An antibody Fv against ribosomal protein eS17

The site posed a mixed chemical problem: exposed hydrophobic side chains lay among charges of both signs, beside a loop with backbone open to hydrogen bonding. A binder had to cover the greasy surface while accommodating the polar groups around it. The target was small ribosomal subunit protein eS17 from Nitrososphaerota, possibly a single domain of it. Structures and outcomes alike came from computation, with nothing measured in an assay.

Target sequence: MDRIRRISQTLLQRYPDRFTTDFEKNKEVLSELTIISSKTLRNHIAGYITKTLKTGSEEKEVIEAEAQAVQ

Starting Fv: VH: QVQLVESGGGSVQPGRSLRLSCEASGFSFGDRRMHWVRQPPGKGLEWVSSISSSGSSIAYADSVKGRFTISRDNARNSLYLQMNSLRLEDTAFYYCAKLTIALFVDGPDYTYWGQGTLVTVSS VL: QSVLTQPPSASGTPGQRVTISCSGSSSIIGRYDIYWYQQLPGTAPKLLIYRNNERASGVPDRFSGSRSGTSASLAISGLRSEDEADYYCAADDIRTIPRWVFGTGTKVTVL

Folding the sequences together gives this model.
């Protein structure tokens, strides 16, 4: 969903330290930063943010493991 | 009509305690981070503390950490500040506030402030 | 200890432009949203500007905000007698747990 992606990416760019890999905490942070009446949209945005950060964390661990293996 | 009404101020000696209350109406109090901000008479504003909608995320100014405790009761639309070990420099008007404008909104968003309650700490 | 420093006073005649500076460390101003509050005598503060340069609902366009590096500024063009008030900048620390810092305040006098 283009709207979910756009809002999520804007929030991550502007507030990179507010969000974590914890979906429930990200929902609370989202409710402080936005007023979006649709619960479905809020949950999708929080889910998108959570998945993005989990994927990024996993990718960083792989890169670090590969870099250490080259030694 | 939005209202934030503070109460519980008064005059006390150093080392004593007071508990401030703030009653909210006219907005979705339980969905918003709330703040205490103080202002010594004739002086500037100083942020004191904030608490997230669920109460799980709390912050304090360094000047009050360890002495003040913020809390809320969403069923009563109420915000509280327990002030222990009061000092002369804690003398101020204390405001209950919603300070921020949300980044993405379906309509207009506002900040809200109460009228303040006076706390005087003197020997 | 960290503060946002403002001039203690500013003045102008009706119709003039008054500018209020707000300065602090780059770790405060350069990384955080700047808000501006107006406080009329005997009243609670009222929001004028949020997120550096956005006017709050109902605020006239003669109020404007800007930010550059470690400095932020509020401009009041077309100064009116009702603009006589105290003005505070504030930084919303948007890191993991929100913390706020208020400026030292500026008293605007309309001559």

Numbering ran sequentially along each chain. At the start, heavy CDR-H3 lay along target L33 to S37, heavy CDR-H1 and CDR-H2 faced target E28 to E32, and the light chain met target R14 to R18. Each mutant carried one swap and was compared with the incumbent, the best design up to that point.

With heavy S52D applied in CDR-H2, binding was predicted to be reduced. The serine had hydrogen-bonded to target E28, whereas aspartate put a negative charge near both target E28 and E32, presumably repelling them. Heavy S54 also lost its backbone hydrogen bond to that E28, though heavy R32 gained a bond to target T34's backbone.

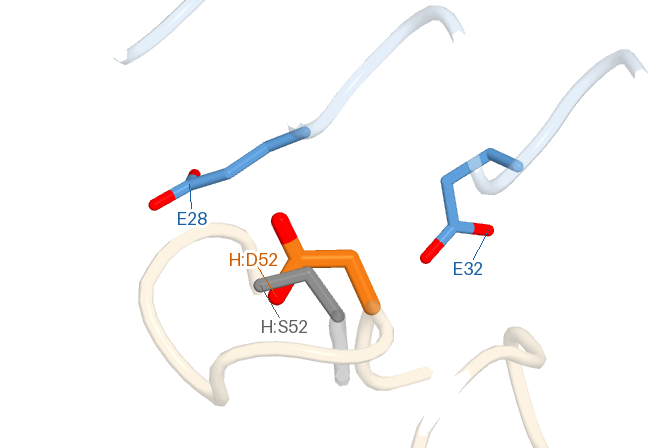
Heavy S52D beside target E28 and E32, with the old side chain gray, the new one orange and target residues blue. These views use one predicted model apiece and draw its polar contacts as dashes; the discussion ignores those that don't recur across predictions.

Applied to the incumbent, light I94T in CDR-L3 was computed to be binding-neutral. Isoleucine had rested against target Y15, while the smaller threonine only grazed target R18. That hydrophobic contact alone seemed to be worth little, and the starting design stayed.

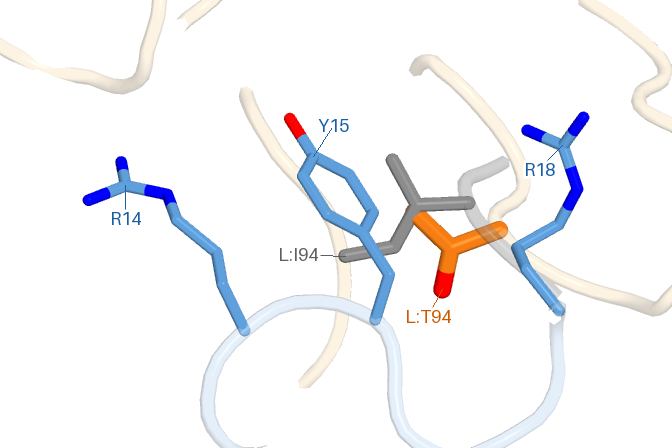
Light I94T near target R14, Y15 and R18.

Once light I94Q was introduced, the Fv became a tighter binder in the model. Glutamine kept isoleucine's contact with target Y15 and also lay against target R18, hydrogen-bonding to it. Its length and neutral amide probably suited a spot bordered by an aromatic ring and a cation. This mutant became the incumbent.

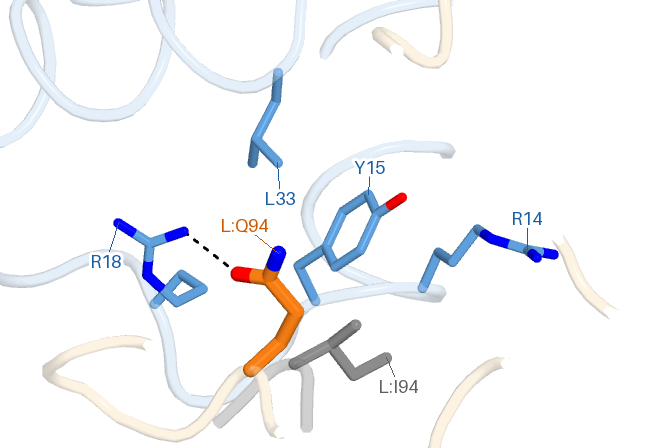
Light I94Q among target R14, Y15, R18 and L33.

Predicted affinity after heavy S57D stood level with the incumbent's. This CDR-H2 serine had made no consistent target contact. Aspartate brought its charge near target E28, and heavy D106 slipped off target I36. The repulsion was perhaps tolerable at so peripheral a position, but the swap was not kept.

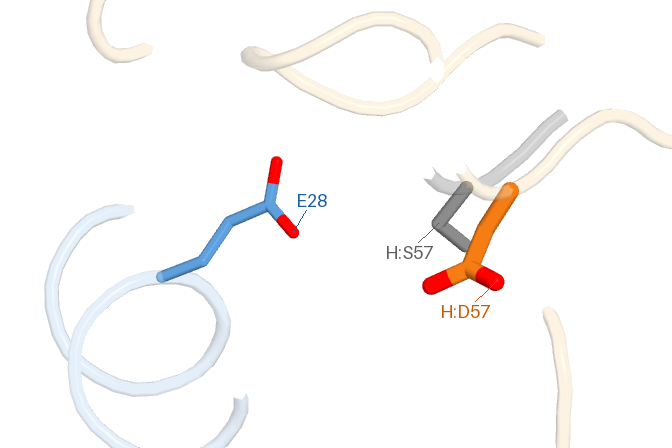
Heavy S57D near target E28.

By the model's reckoning, the heavy V105G mutant was a stronger binder than the incumbent. Valine in CDR-H3 had leaned on target I35; glycine hardly reached it, and heavy R32 lost its contact there too. Lost contacts did not explain a gain, though removing a branched side chain may have eased the loop's fit. The swap was carried forward.

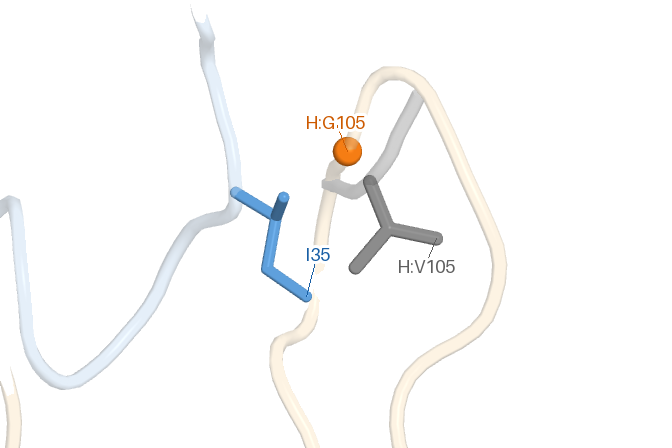
Heavy V105G beside target I35.

With heavy D109E applied in CDR-H3, computed binding was reduced. Both acids sat against target I35, so the contacts offered no explanation. The extra methylene may have placed the carboxylate less comfortably beside that hydrophobic residue.

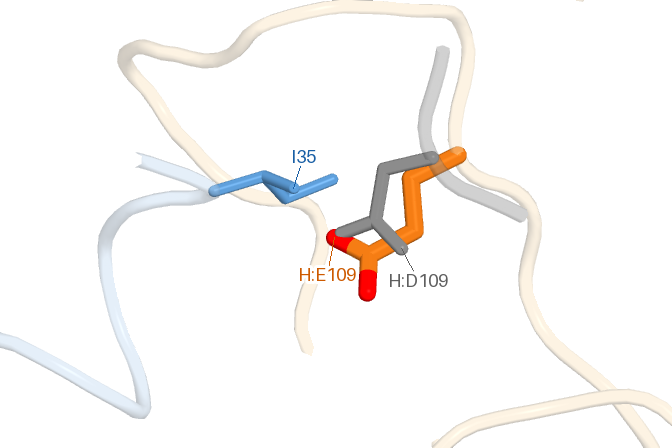
Heavy D109E beside target I35.

Heavy S52I was predicted to disfavor binding by a wide margin. Isoleucine pressed against target E28 and E32 but could not replace the serine's hydrogen bond to E28. Heavy S53 lost its bonds to the same glutamate, and heavy D31 its bond to target S31. New contacts, including heavy S53 with target E32 and light D33 with target Y15, did not compensate. Together with the aspartate result, this suggested a need for a small, neutral hydrogen-bond donor.

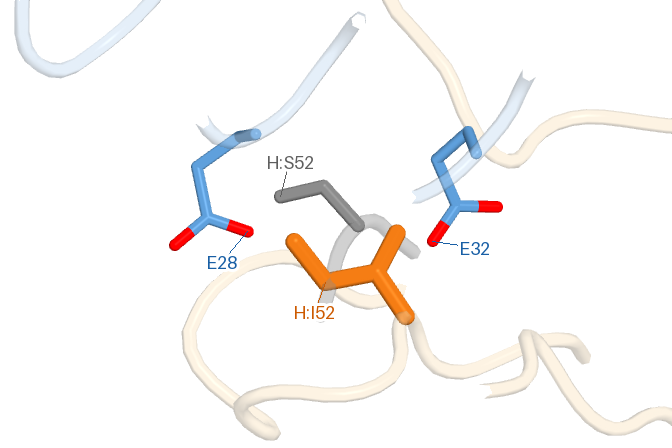
Heavy S52I against target E28 and E32.

Once heavy R33K was introduced in CDR-H1, the Fv became a far weaker predicted binder. Lysine still touched target E32 and still sat near the positive target R18, but arginine's salt bridge to E32 was gone, as was a hydrogen bond from heavy S53 to target E28. Charge alone was apparently insufficient without the reach and shape of the guanidinium group.

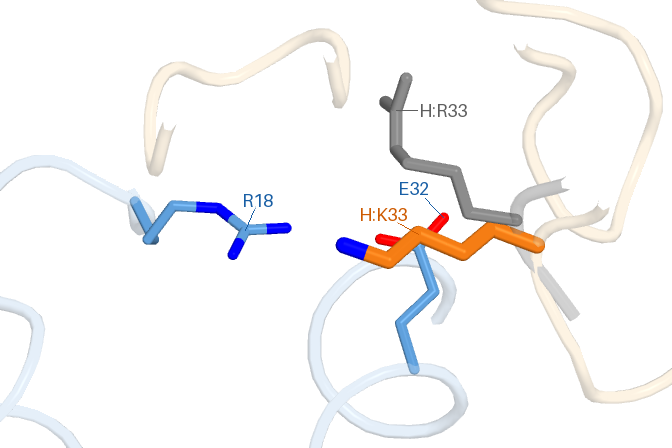
Heavy R33K with target R18 and E32.

Modelled affinity after heavy T100V matched the incumbent's. Threonine and valine, similar in shape, each just brushed target E32 from CDR-H3. The hydroxyl seemed to contribute little, and threonine stayed.

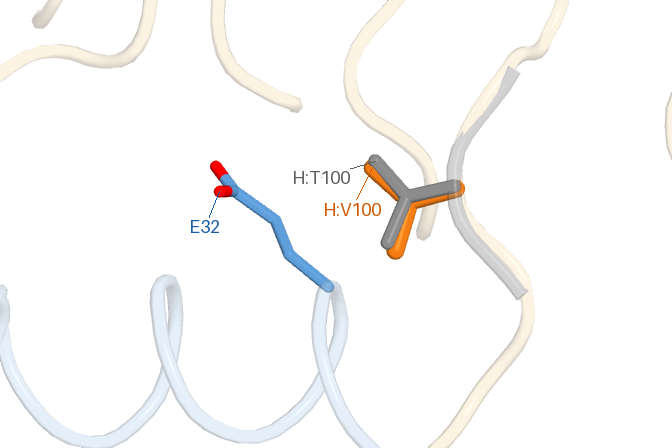
Heavy T100V near target E32.

The model reckoned the heavy G105S mutant as good a binder as the incumbent. Like glycine, serine scarcely met target I35. Light T96 gained a backbone hydrogen bond to target R18, while heavy D31 lost one to target S31. Smallness, more than glycine's particular flexibility, probably explained the earlier gain over valine. Glycine was retained.

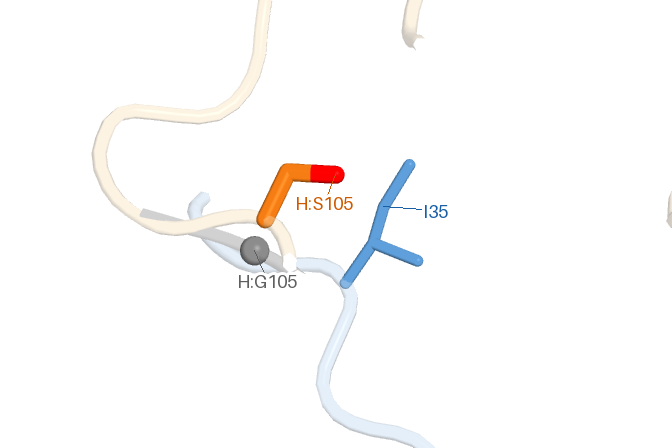
Heavy G105S beside target I35.

With heavy L103I applied in CDR-H3, binding was expected to be enhanced. Both isomers lay against target R14 and Y15 and made a main-chain hydrogen bond with target L33. The unchanged contacts left the gain unexplained, although branching nearer the backbone may have steadied an extended conformation. This mutant took over as incumbent.

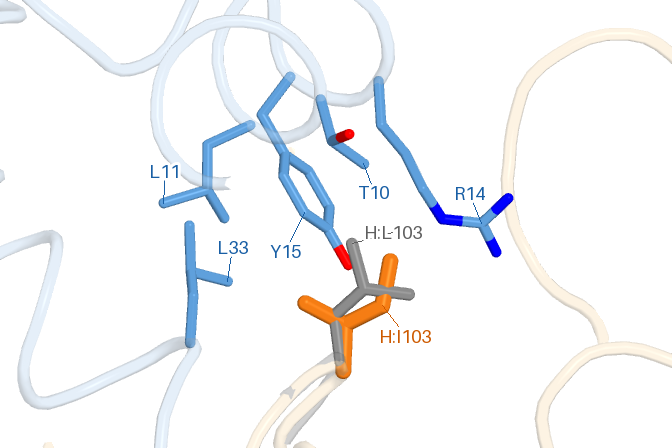
Heavy L103I among target T10, L11, R14, Y15 and L33.

Light T96N in CDR-L3 was binding-neutral in the prediction. Threonine had hydrogen-bonded to the backbone of target D17, whereas asparagine used its own backbone to bond to target R18. The trade looked even, and the swap was dropped.

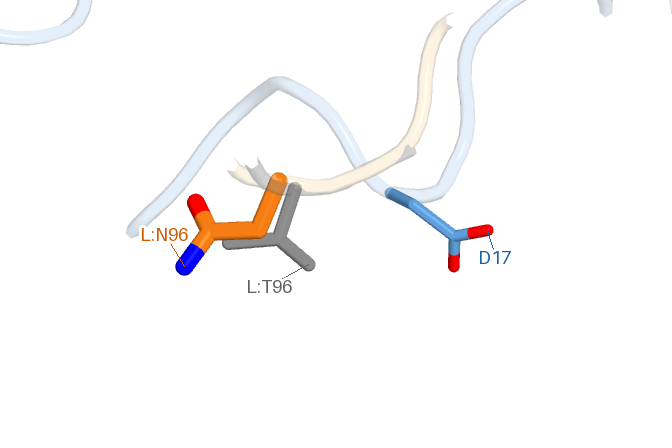
Light T96N near target D17.

Once heavy A102S was introduced in CDR-H3, the Fv was modelled as a weaker binder. Serine lay against target T34 and I35 as alanine had, but heavy D31 lost its bond to target S31 and heavy D106 its contact with target I36. Each loss had also occurred in a neutral mutant, so the likelier cost was a hydroxyl in a snug spot that suited a methyl group.

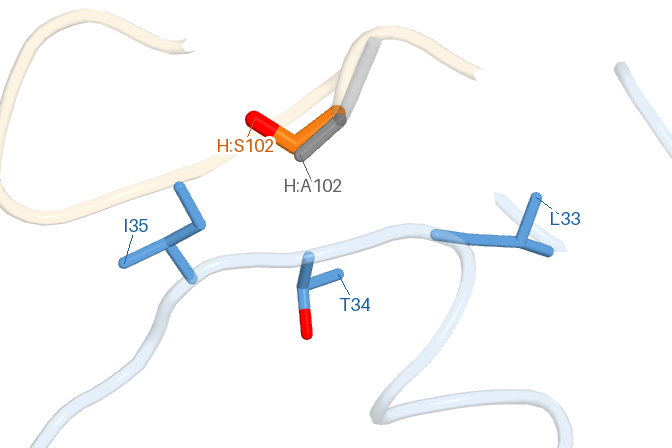
Heavy A102S with target L33, T34 and I35.

Computed affinity after light Q94R stood below the incumbent's. Arginine gave up glutamine's contact with target Y15 and its hydrogen bond to target R18, and only skimmed target D17. Light D92 gained a salt bridge to target R18, and heavy R33 no longer sat near that residue, but heavy D106 lost target I36. A long cation presumably fitted poorly where a neutral amide had engaged an arginine.

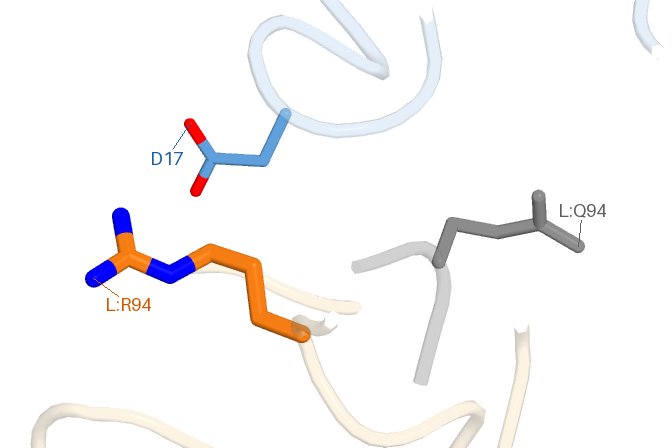
Light Q94R near target D17, with the old binder laid onto the new pose.

By the model's reckoning, the light Y32R mutant was weaker than the incumbent. The CDR-L1 tyrosine had only faintly touched target D17, and arginine found no lasting partner. Neighboring light R31 lost its salt bridge to target D17, and heavy D106 again left target I36. The tyrosine may have helped position its loop, or the adjacent arginines may have repelled each other.

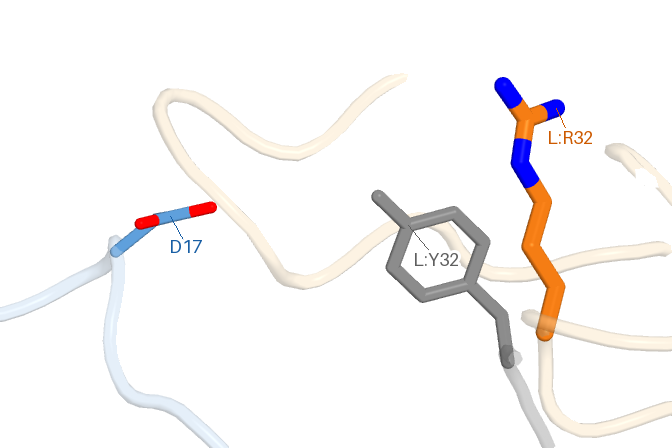
Light Y32R near target D17.

The best design overall combined light I94Q, heavy V105G and heavy L103I. Its predicted binding was far better than that of the start, with moderate confidence in the modelled interface.

Final Fv: VH: QVQLVESGGGSVQPGRSLRLSCEASGFSFGDRRMHWVRQPPGKGLEWVSSISSSGSSIAYADSVKGRFTISRDNARNSLYLQMNSLRLEDTAFYYCAKLTIAIFGDGPDYTYWGQGTLVTVSS VL: QSVLTQPPSASGTPGQRVTISCSGSSSIIGRYDIYWYQQLPGTAPKLLIYRNNERASGVPDRFSGSRSGTSASLAISGLRSEDEADYYCAADDQRTIPRWVFGTGTKVTVL

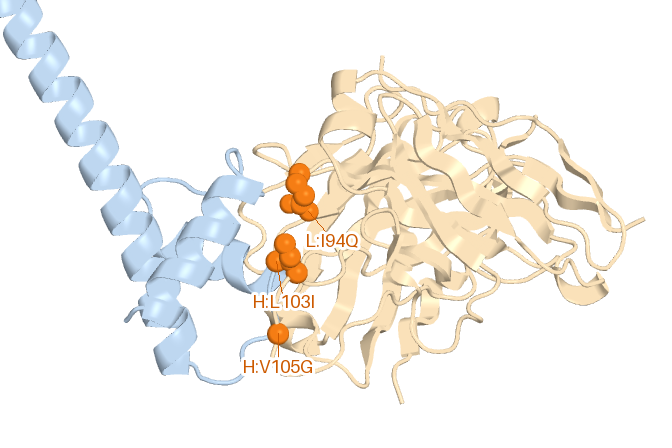
The whole final complex, with the target pale blue, the binder pale orange and side chains that differ from the start as orange spheres.

The predictions favored a CDR-H3 paired with the target backbone, through heavy I103 at target L33 and heavy F104 and D106 at target I35. Heavy F104 also covered target I7, T10, L11 and T34, although no swap tested it. Around it, the preferences were alanine at heavy 102, isoleucine over leucine at heavy 103, glycine or serine at heavy 105, and the shorter acid at heavy 109.

On the polar flanks, the predictions favored serine at heavy 52, bonding to target E28 alongside heavy S53 and S54, and arginine at heavy 33 for target E32. Glutamine at light 94 best spanned target Y15 and R18, while light R31 and D33, both untested, formed salt bridges with target D17 and R14. Heavy 57, heavy 100 and light 96 tolerated the swaps tried. The changes to avoid, on these predictions, were an acid or a bulky hydrophobe at heavy 52, lysine at heavy 33, a hydroxyl at heavy 102, and arginine at light 32 or 94.